Interviewer: The target is a bacterial DNA-binding protein: MNKLRVVIDTNILVSSILIQSSLPDIAFKAARKNGIILLSDVTSQELQEVLTRSKFDQYISLDIRYQFLTKIKLESEQIFISELIKECRDPKDNKFLEVAVNGNATYIITGDKDLLELHPFRGISILTPRQFLELIGEAQP

The starting design is a 68-residue minibinder: QDISKSAKNFLNIFKKFIEDYLKNGIPEEDFEFFLELFKQDWNDLDEKEKKEFKKLMKEMKKKIEEKQ

Co-folded model of the target and the binder:
Amino acid sequence: MNKLRVVIDTNILVSSILIQSSLPDIAFKAARKNGIILLSDVTSQELQEVLTRSKFDQYISLDIRYQFLTKIKLESEQIFISELIKECRDPKDNKFLEVAVNGNATYIITGDKDLLELHPFRGISILTPRQFLELIGEAQP
Amino acid sequence: QDISKSAKNFLNIFKKFIEDYLKNGIPEEDFEFFLELFKQDWNDLDEKEKKEFKKLMKEMKKKIEEKQ
Repeated sequence: MNKLRVVIDTNILVSSILIQSSLPDIAFKAARKNGIILLSDVTSQELQEVLTRSKFDQYISLDIRYQFLTKIKLESEQIFISELIKECRDPKDNKFLEVAVNGNATYIITGDKDLLELHPFRGISILTPRQFLELIGEAQP
Repeated sequence: QDISKSAKNFLNIFKKFIEDYLKNGIPEEDFEFFLELFKQDWNDLDEKEKKEFKKLMKEMKKKIEEKQ
């Protein structure tokens, strides 16, 4: 049985910890259940930078956010980026394509229209959380 | 077609966030950032659910303005 190799957009991961039982949270948990999440140094650093912003203090304690960061880094596969990708209209989104290509991802989960428009990219499916859940048969009733 | 507990939970959390914004103010940059985080669940609501939520938001905004 082949495990899924999944790249998840930073905002989807942030949504998953902020809003339990949301579509992002369900997709994140399904990706962890059925495969492995891929990170690079760049995407790991971005996730840490975003989640440690003080704007989240009134919603989720900093301690819980650090626990999440530690857990996702331990459970994810760290991908070394050798091939750079310049496909997105917004260059900041290329980092997700780079993780996916260099890490042989099967999926990228994102809400970003610029990324979604590239689907499929080199055999990689680029899907919203809902689309991912429907495709793998984990849709919430 | 019935929407799950997750859709109801999302609507409650989003409603609380909007109440905080209307009462306490949140910097415009932060408000837009938080709205983007909710976008996936919002886009998954059907048109009937979107209408009901918009109606509730209008009623909530009116109640806050009447107390001021």

How does it sit?

Designer: Mostly on its second helix. There, binder Phe33, Phe34, Leu37 and Phe38 cover a largely nonpolar target patch that includes Val14, Leu18, Ile19, Phe56 and Tyr59. Binder Asp30 and Asp44 form salt bridges with target Lys55 and Arg130, while the first helix contributes Asn9 and Phe17. Every structure and binding outcome here is computed, not measured.

Interviewer: Suppose the binder has tyrosine in place of Phe38. What happens to binding?

Designer: It is predicted to weaken. Phe38 rests against target Ile19, and the mutant has no reliably modelled position. Tyrosine's added hydroxyl may be unwelcome beside that hydrocarbon side chain.

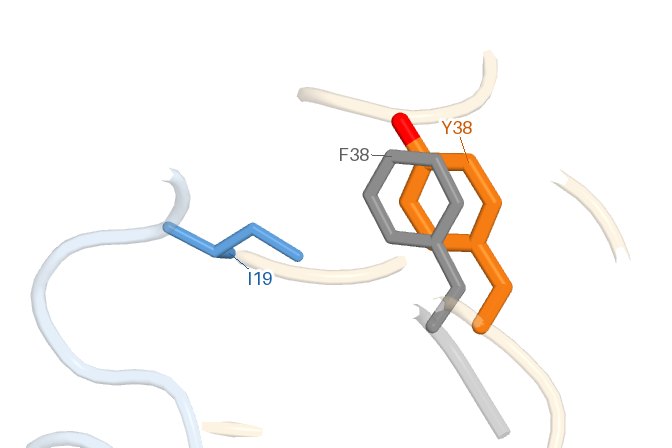
Tyrosine (orange) in place of binder Phe38 (gray), laid onto the earlier pose, with target Ile19 (blue). Here and below, any dashes link polar atoms that lie close in one sampled model; the discussion ignores those that don't recur across predictions.

Interviewer: What would you anticipate from valine in place of Phe33?

Designer: A steep decline in predicted binding. Phe33 lies against target Lys55 and Phe56, and the mutant cannot be placed with confidence. Valine probably lacks the reach, and its branching near the backbone suits helices poorly.

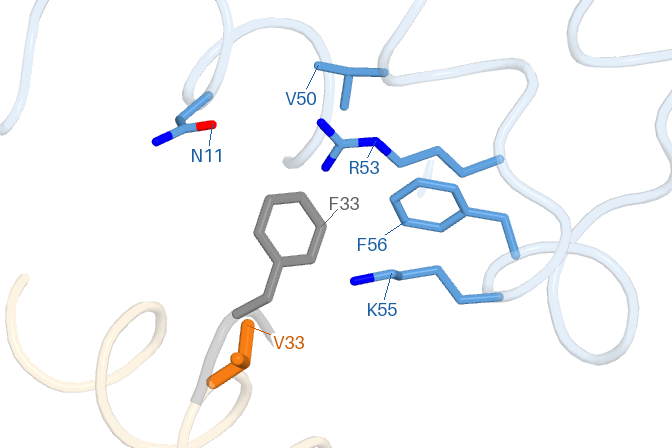
Valine in place of binder Phe33, laid onto the earlier pose, with target Val50, Lys55 and Phe56.

Interviewer: Is binding lower or higher with asparagine in place of Leu37?

Designer: Lower, by prediction. Leu37 nestles among target Asn11, Val14 and Ser15, and its backbone hydrogen-bonds to that serine. The mutant's placement is uncertain, but a polar amide plausibly fills this spot less well.

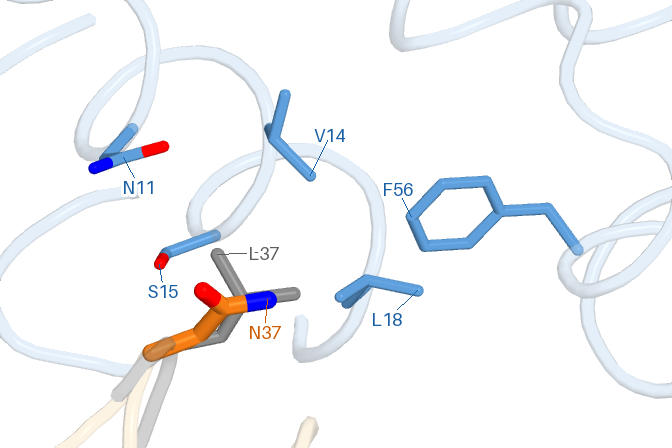
Asparagine in place of binder Leu37, with target Asn11, Val14 and Ser15.

Interviewer: Does glutamine in place of Phe34 make the binder less effective?

Designer: Yes, it is expected to. Phe34 sits among target Leu18, Lys55, Phe56 and Tyr59. No dependable pose emerges with glutamine, whose flexible, polar side chain seems a poor substitute for a ring among aromatic neighbours.

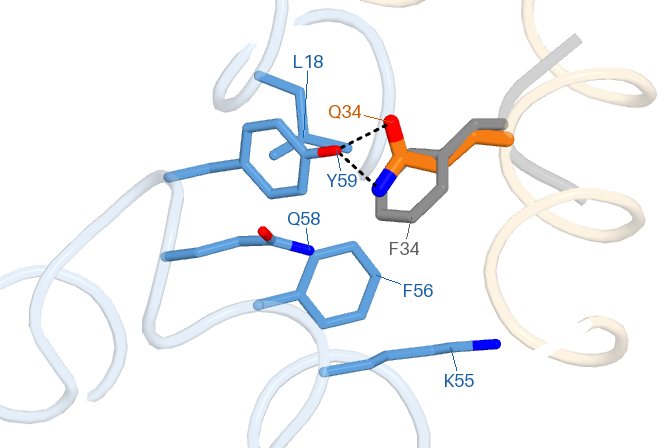
Glutamine in place of binder Phe34, with target Leu18, Lys55, Phe56 and Tyr59.

Interviewer: On the first helix, is alanine in place of Phe17 an upgrade?

Designer: No, a predicted downgrade. Phe17 leans on target Tyr59. The mutant's contacts are unresolved, but a methyl group is probably too short to reach that ring.

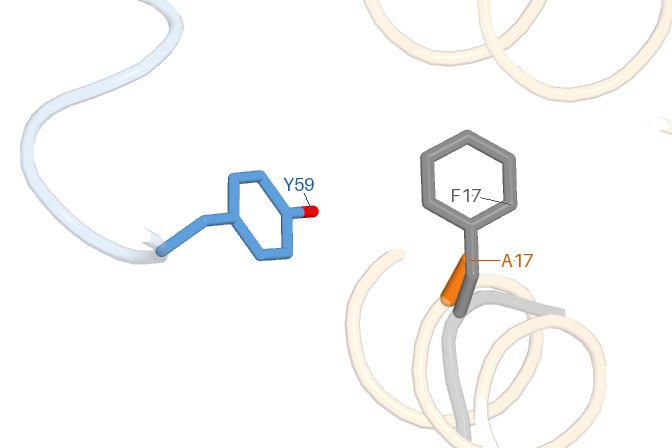
Alanine in place of binder Phe17, laid onto the earlier pose, with target Tyr59.

Interviewer: Rank leucine in place of Phe33 against the current lead, still the starting design. Which binds more strongly?

Designer: The lead, in the prediction, and the mutant has no trustworthy pose. Leucine costs less than valine does, suggesting that length helps beside target Lys55 and Phe56, while an aromatic ring serves better still.

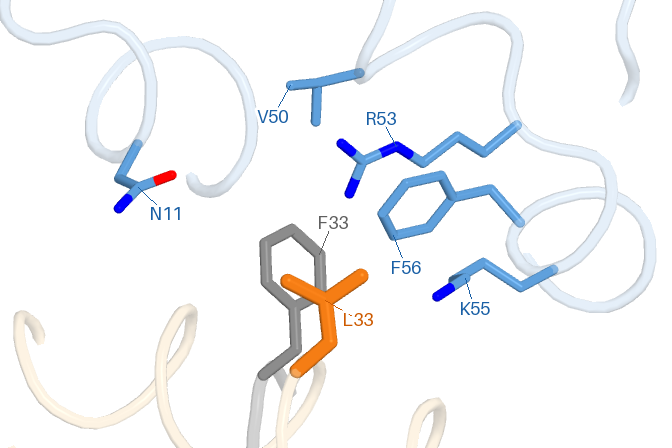
Leucine in place of binder Phe33, with target Val50, Lys55 and Phe56.

Interviewer: Suppose asparagine goes in place of Phe17. What happens?

Designer: Binding is expected to weaken, and how the mutant sits is unclear. Since alanine also falls short, target Tyr59 seems to prefer a large nonpolar partner here.

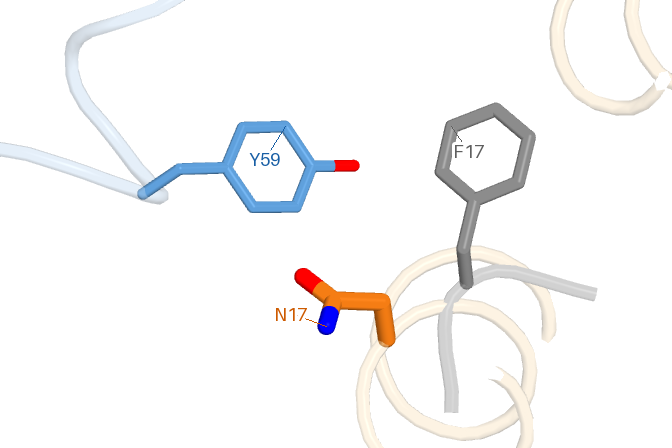
Asparagine in place of binder Phe17, laid onto the earlier pose, with target Tyr59.

Interviewer: What outcome would you anticipate for glycine in place of Leu37?

Designer: A predicted decline, with no settled pose. Glycine removes the side chain that meets target Asn11, Val14 and Ser15, and it may also loosen the helix.

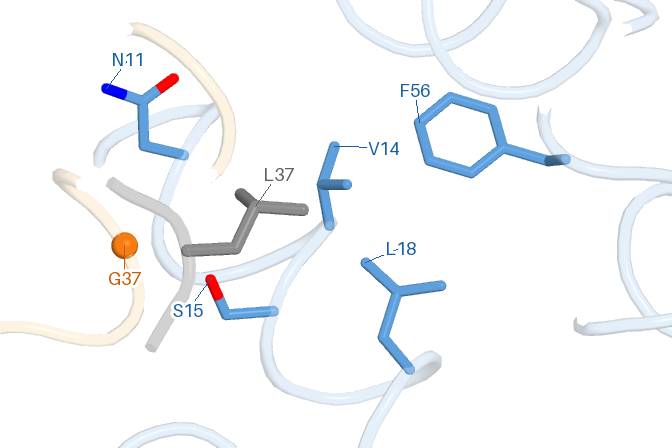
Glycine in place of binder Leu37, with target Asn11, Val14 and Ser15.

Interviewer: Is binding lower or higher with histidine in place of Glu36, on the second helix?

Designer: Higher, as modelled, so this mutant becomes the current lead. Glu36 has no consistent target contact, and histidine only grazes target Asn11, but the whole binder shifts. Binder Ser6 gains a hydrogen bond to the backbone of target Ser21, while binder Phe10 and Phe33 reach target Ile19 and Val14, respectively. In exchange, binder Leu37 loses its backbone bond to target Ser15, and binder Gln40 leaves target Pro24 and Pro129. The benefit may come from this reseating, since histidine's own contact explains little.

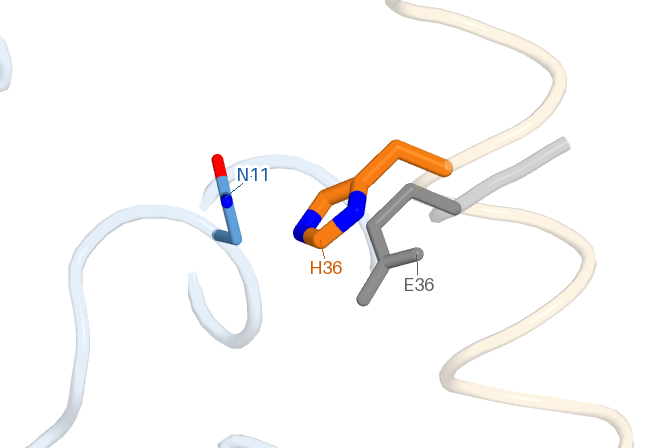
Histidine in place of binder Glu36, with target Asn11.

Interviewer: Does asparagine in place of Asp20, on the first helix, make that lead less effective?

Designer: No, it is predicted to be more effective, and the mutation is kept alongside His36. Aspartate only brushes target Gln58 and Tyr59, whereas asparagine settles against Gln58 and hydrogen-bonds to it. Its neutral amide can donate as well as accept hydrogen bonds, which probably makes pairing with glutamine easier.

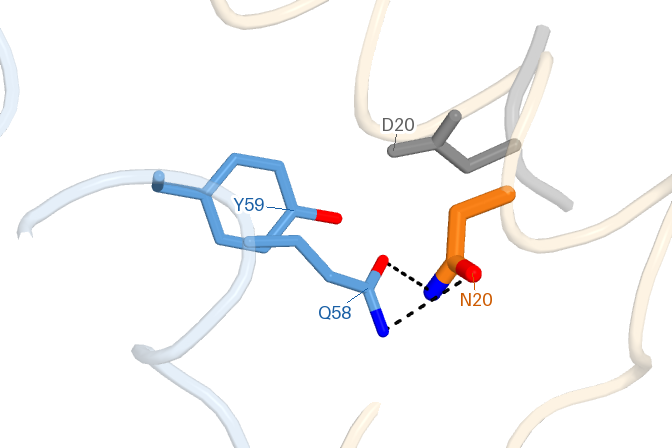
Asparagine in place of binder Asp20, with target Gln58 and Tyr59.

Interviewer: Is threonine in place of that new Asn20 an upgrade?

Designer: No, a computed downgrade, so asparagine stays. The hydrogen bond to target Gln58 disappears, leaving only glancing contact with Gln58 and Tyr59. Threonine is also neutral, so removing aspartate's charge seems insufficient; the amide's reach and geometry probably matter.

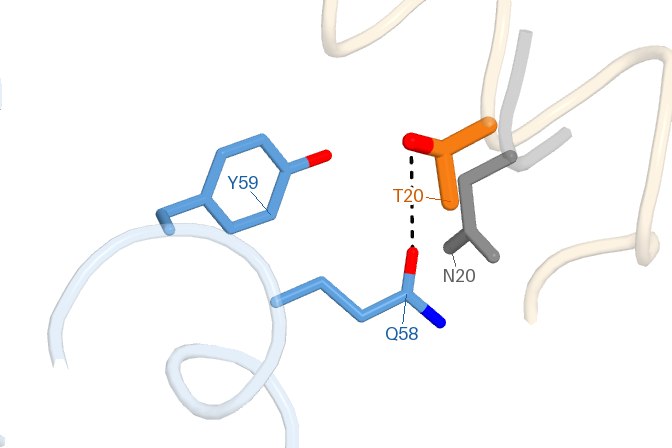
Threonine in place of binder Asn20, with target Gln58 and Tyr59.

Interviewer: Rank glutamate in place of Asp44, on the second helix, against the current lead. Which is stronger?

Designer: The lead, by a wide predicted margin. In the lead, Asp44 fits against target Leu23, Thr128 and Arg130, hydrogen-bonding to Thr128 and to Arg130's backbone, while its own backbone bonds to Arg130. Glutamate still meets Leu23 and Arg130 and forms a salt bridge with the arginine, but those hydrogen bonds vanish. Binder Asn20 also loses its bond to target Gln58, and binder Phe33 and Asp41 part from target Val14 and Pro24. The charge is unchanged, so the extra length apparently disrupts a close fit.

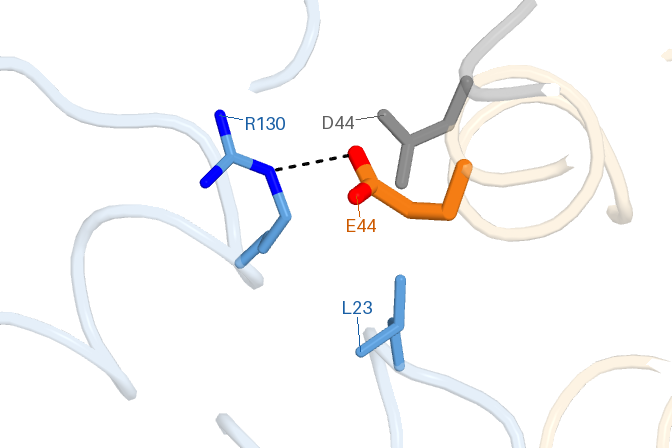
Glutamate in place of binder Asp44, with the old binder laid onto the new pose beside target Leu23 and Arg130.

Interviewer: Suppose the binder carries tyrosine in place of Phe34. What happens to binding?

Designer: It is predicted to weaken greatly, and no convincing pose remains. The site lined by target Leu18, Lys55, Phe56 and Tyr59 may have neither room nor a partner for a hydroxyl. Together with the glutamine result, that argues for a nonpolar side chain.

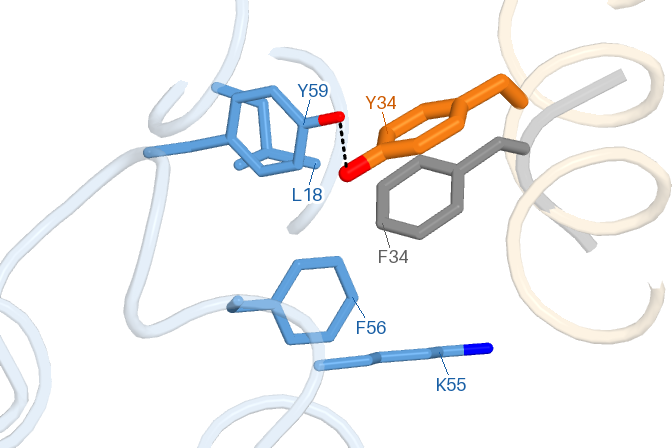
Tyrosine in place of binder Phe34, with target Leu18, Lys55, Phe56 and Tyr59.

Interviewer: What would you anticipate from arginine in place of Asp41, on the second helix?

Designer: A large decline in computed binding. In the current lead, Asp41 hydrogen-bonds to target Ser15 and touches Pro24. The mutant cannot be positioned reliably. Arginine is much longer and reverses the charge, and either could be responsible.

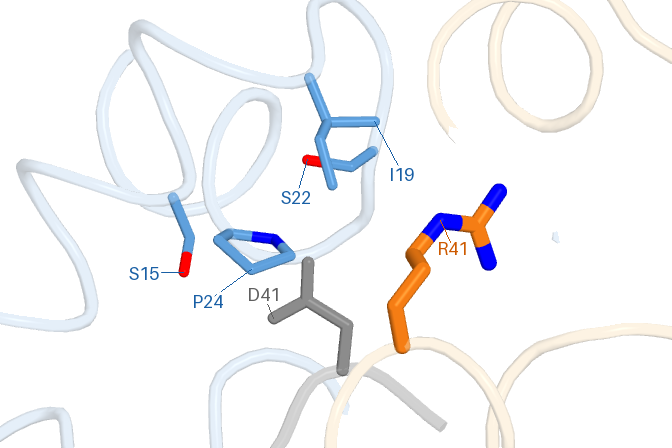
Arginine in place of binder Asp41, with target Ser15, Ile19, Ser22 and Pro24.

Interviewer: Is binding lower or higher with phenylalanine in place of Ile13, on the first helix?

Designer: Higher, by prediction, making this the current lead. Isoleucine contacts target Leu18 and Ile19; phenylalanine keeps both and extends to Tyr59, probably covering the nonpolar patch more fully. Elsewhere, binder Leu37 gains contact with target Val14 and Ser15, though binder Gln40 leaves target Asn11 and Ile12, and binder Asp41 leaves target Pro24.

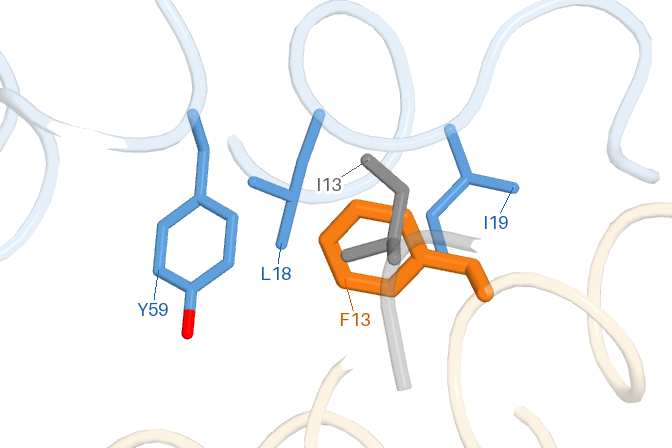
Phenylalanine in place of binder Ile13, with target Leu18, Ile19 and Tyr59.

Interviewer: Does glutamine in place of Leu37 make the binder less effective?

Designer: Yes, far less in the prediction, so leucine stays. Glutamine hydrogen-bonds to target Ser15 but gives up leucine's snug fit against Asn11, Val14 and Ser15. Binder Phe33 and Gln40 also lose touch with target Val50 and Gly111, respectively. As with asparagine and glycine, the missing nonpolar bulk is the likely cost.

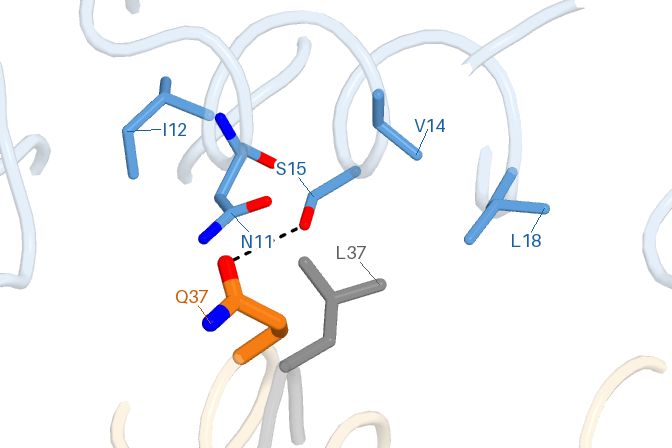
Glutamine in place of binder Leu37, with target Asn11, Val14 and Ser15.

Interviewer: Which design comes out best overall?

Designer: The one with phenylalanine in place of Ile13, asparagine in place of Asp20 and histidine in place of Glu36. Its interface is confidently modelled, and it is predicted to bind far better than the start.

Its sequence is: QDISKSAKNFLNFFKKFIENYLKNGIPEEDFEFFLHLFKQDWNDLDEKEKKEFKKLMKEMKKKIEEKQ

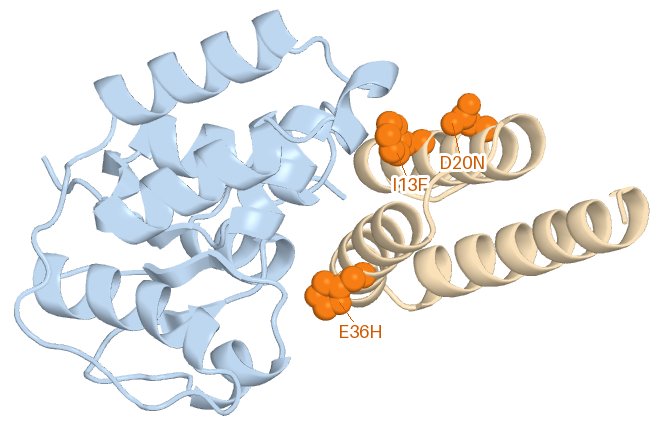
The final complex, with the target pale blue, the binder pale orange, and binder Phe13, Asn20 and His36 as orange spheres.

Interviewer: So what does this target want from a binder?

Designer: The predictions favor a nonpolar centre: phenylalanines at binder positions 13, 17, 33 and 34 and leucine at 37, covering target Val14, Leu18, Ile19, Val50, Phe56 and Tyr59. Phenylalanine is also preferred to tyrosine at 38.

Around that centre, they favor compact polar side chains, with binder Asn20 bonding to target Gln58, binder Asp41 to target Ser15, and binder Asp44 to target Thr128 and Arg130. Histidine is preferred to glutamate at 36, perhaps for how it seats the binder. Salt bridges from binder Asp30 and Glu49 to target Lys55 and Arg130 are also present, though no mutant tests them.

The predictions argue against shrinking the central side chains, making them polar or adding hydroxyls to the rings at 34 and 38. They also discourage arginine at 41 and even a slightly longer acid at 44. A new hydrogen bond or salt bridge seems a poor trade when it costs the close fit around it.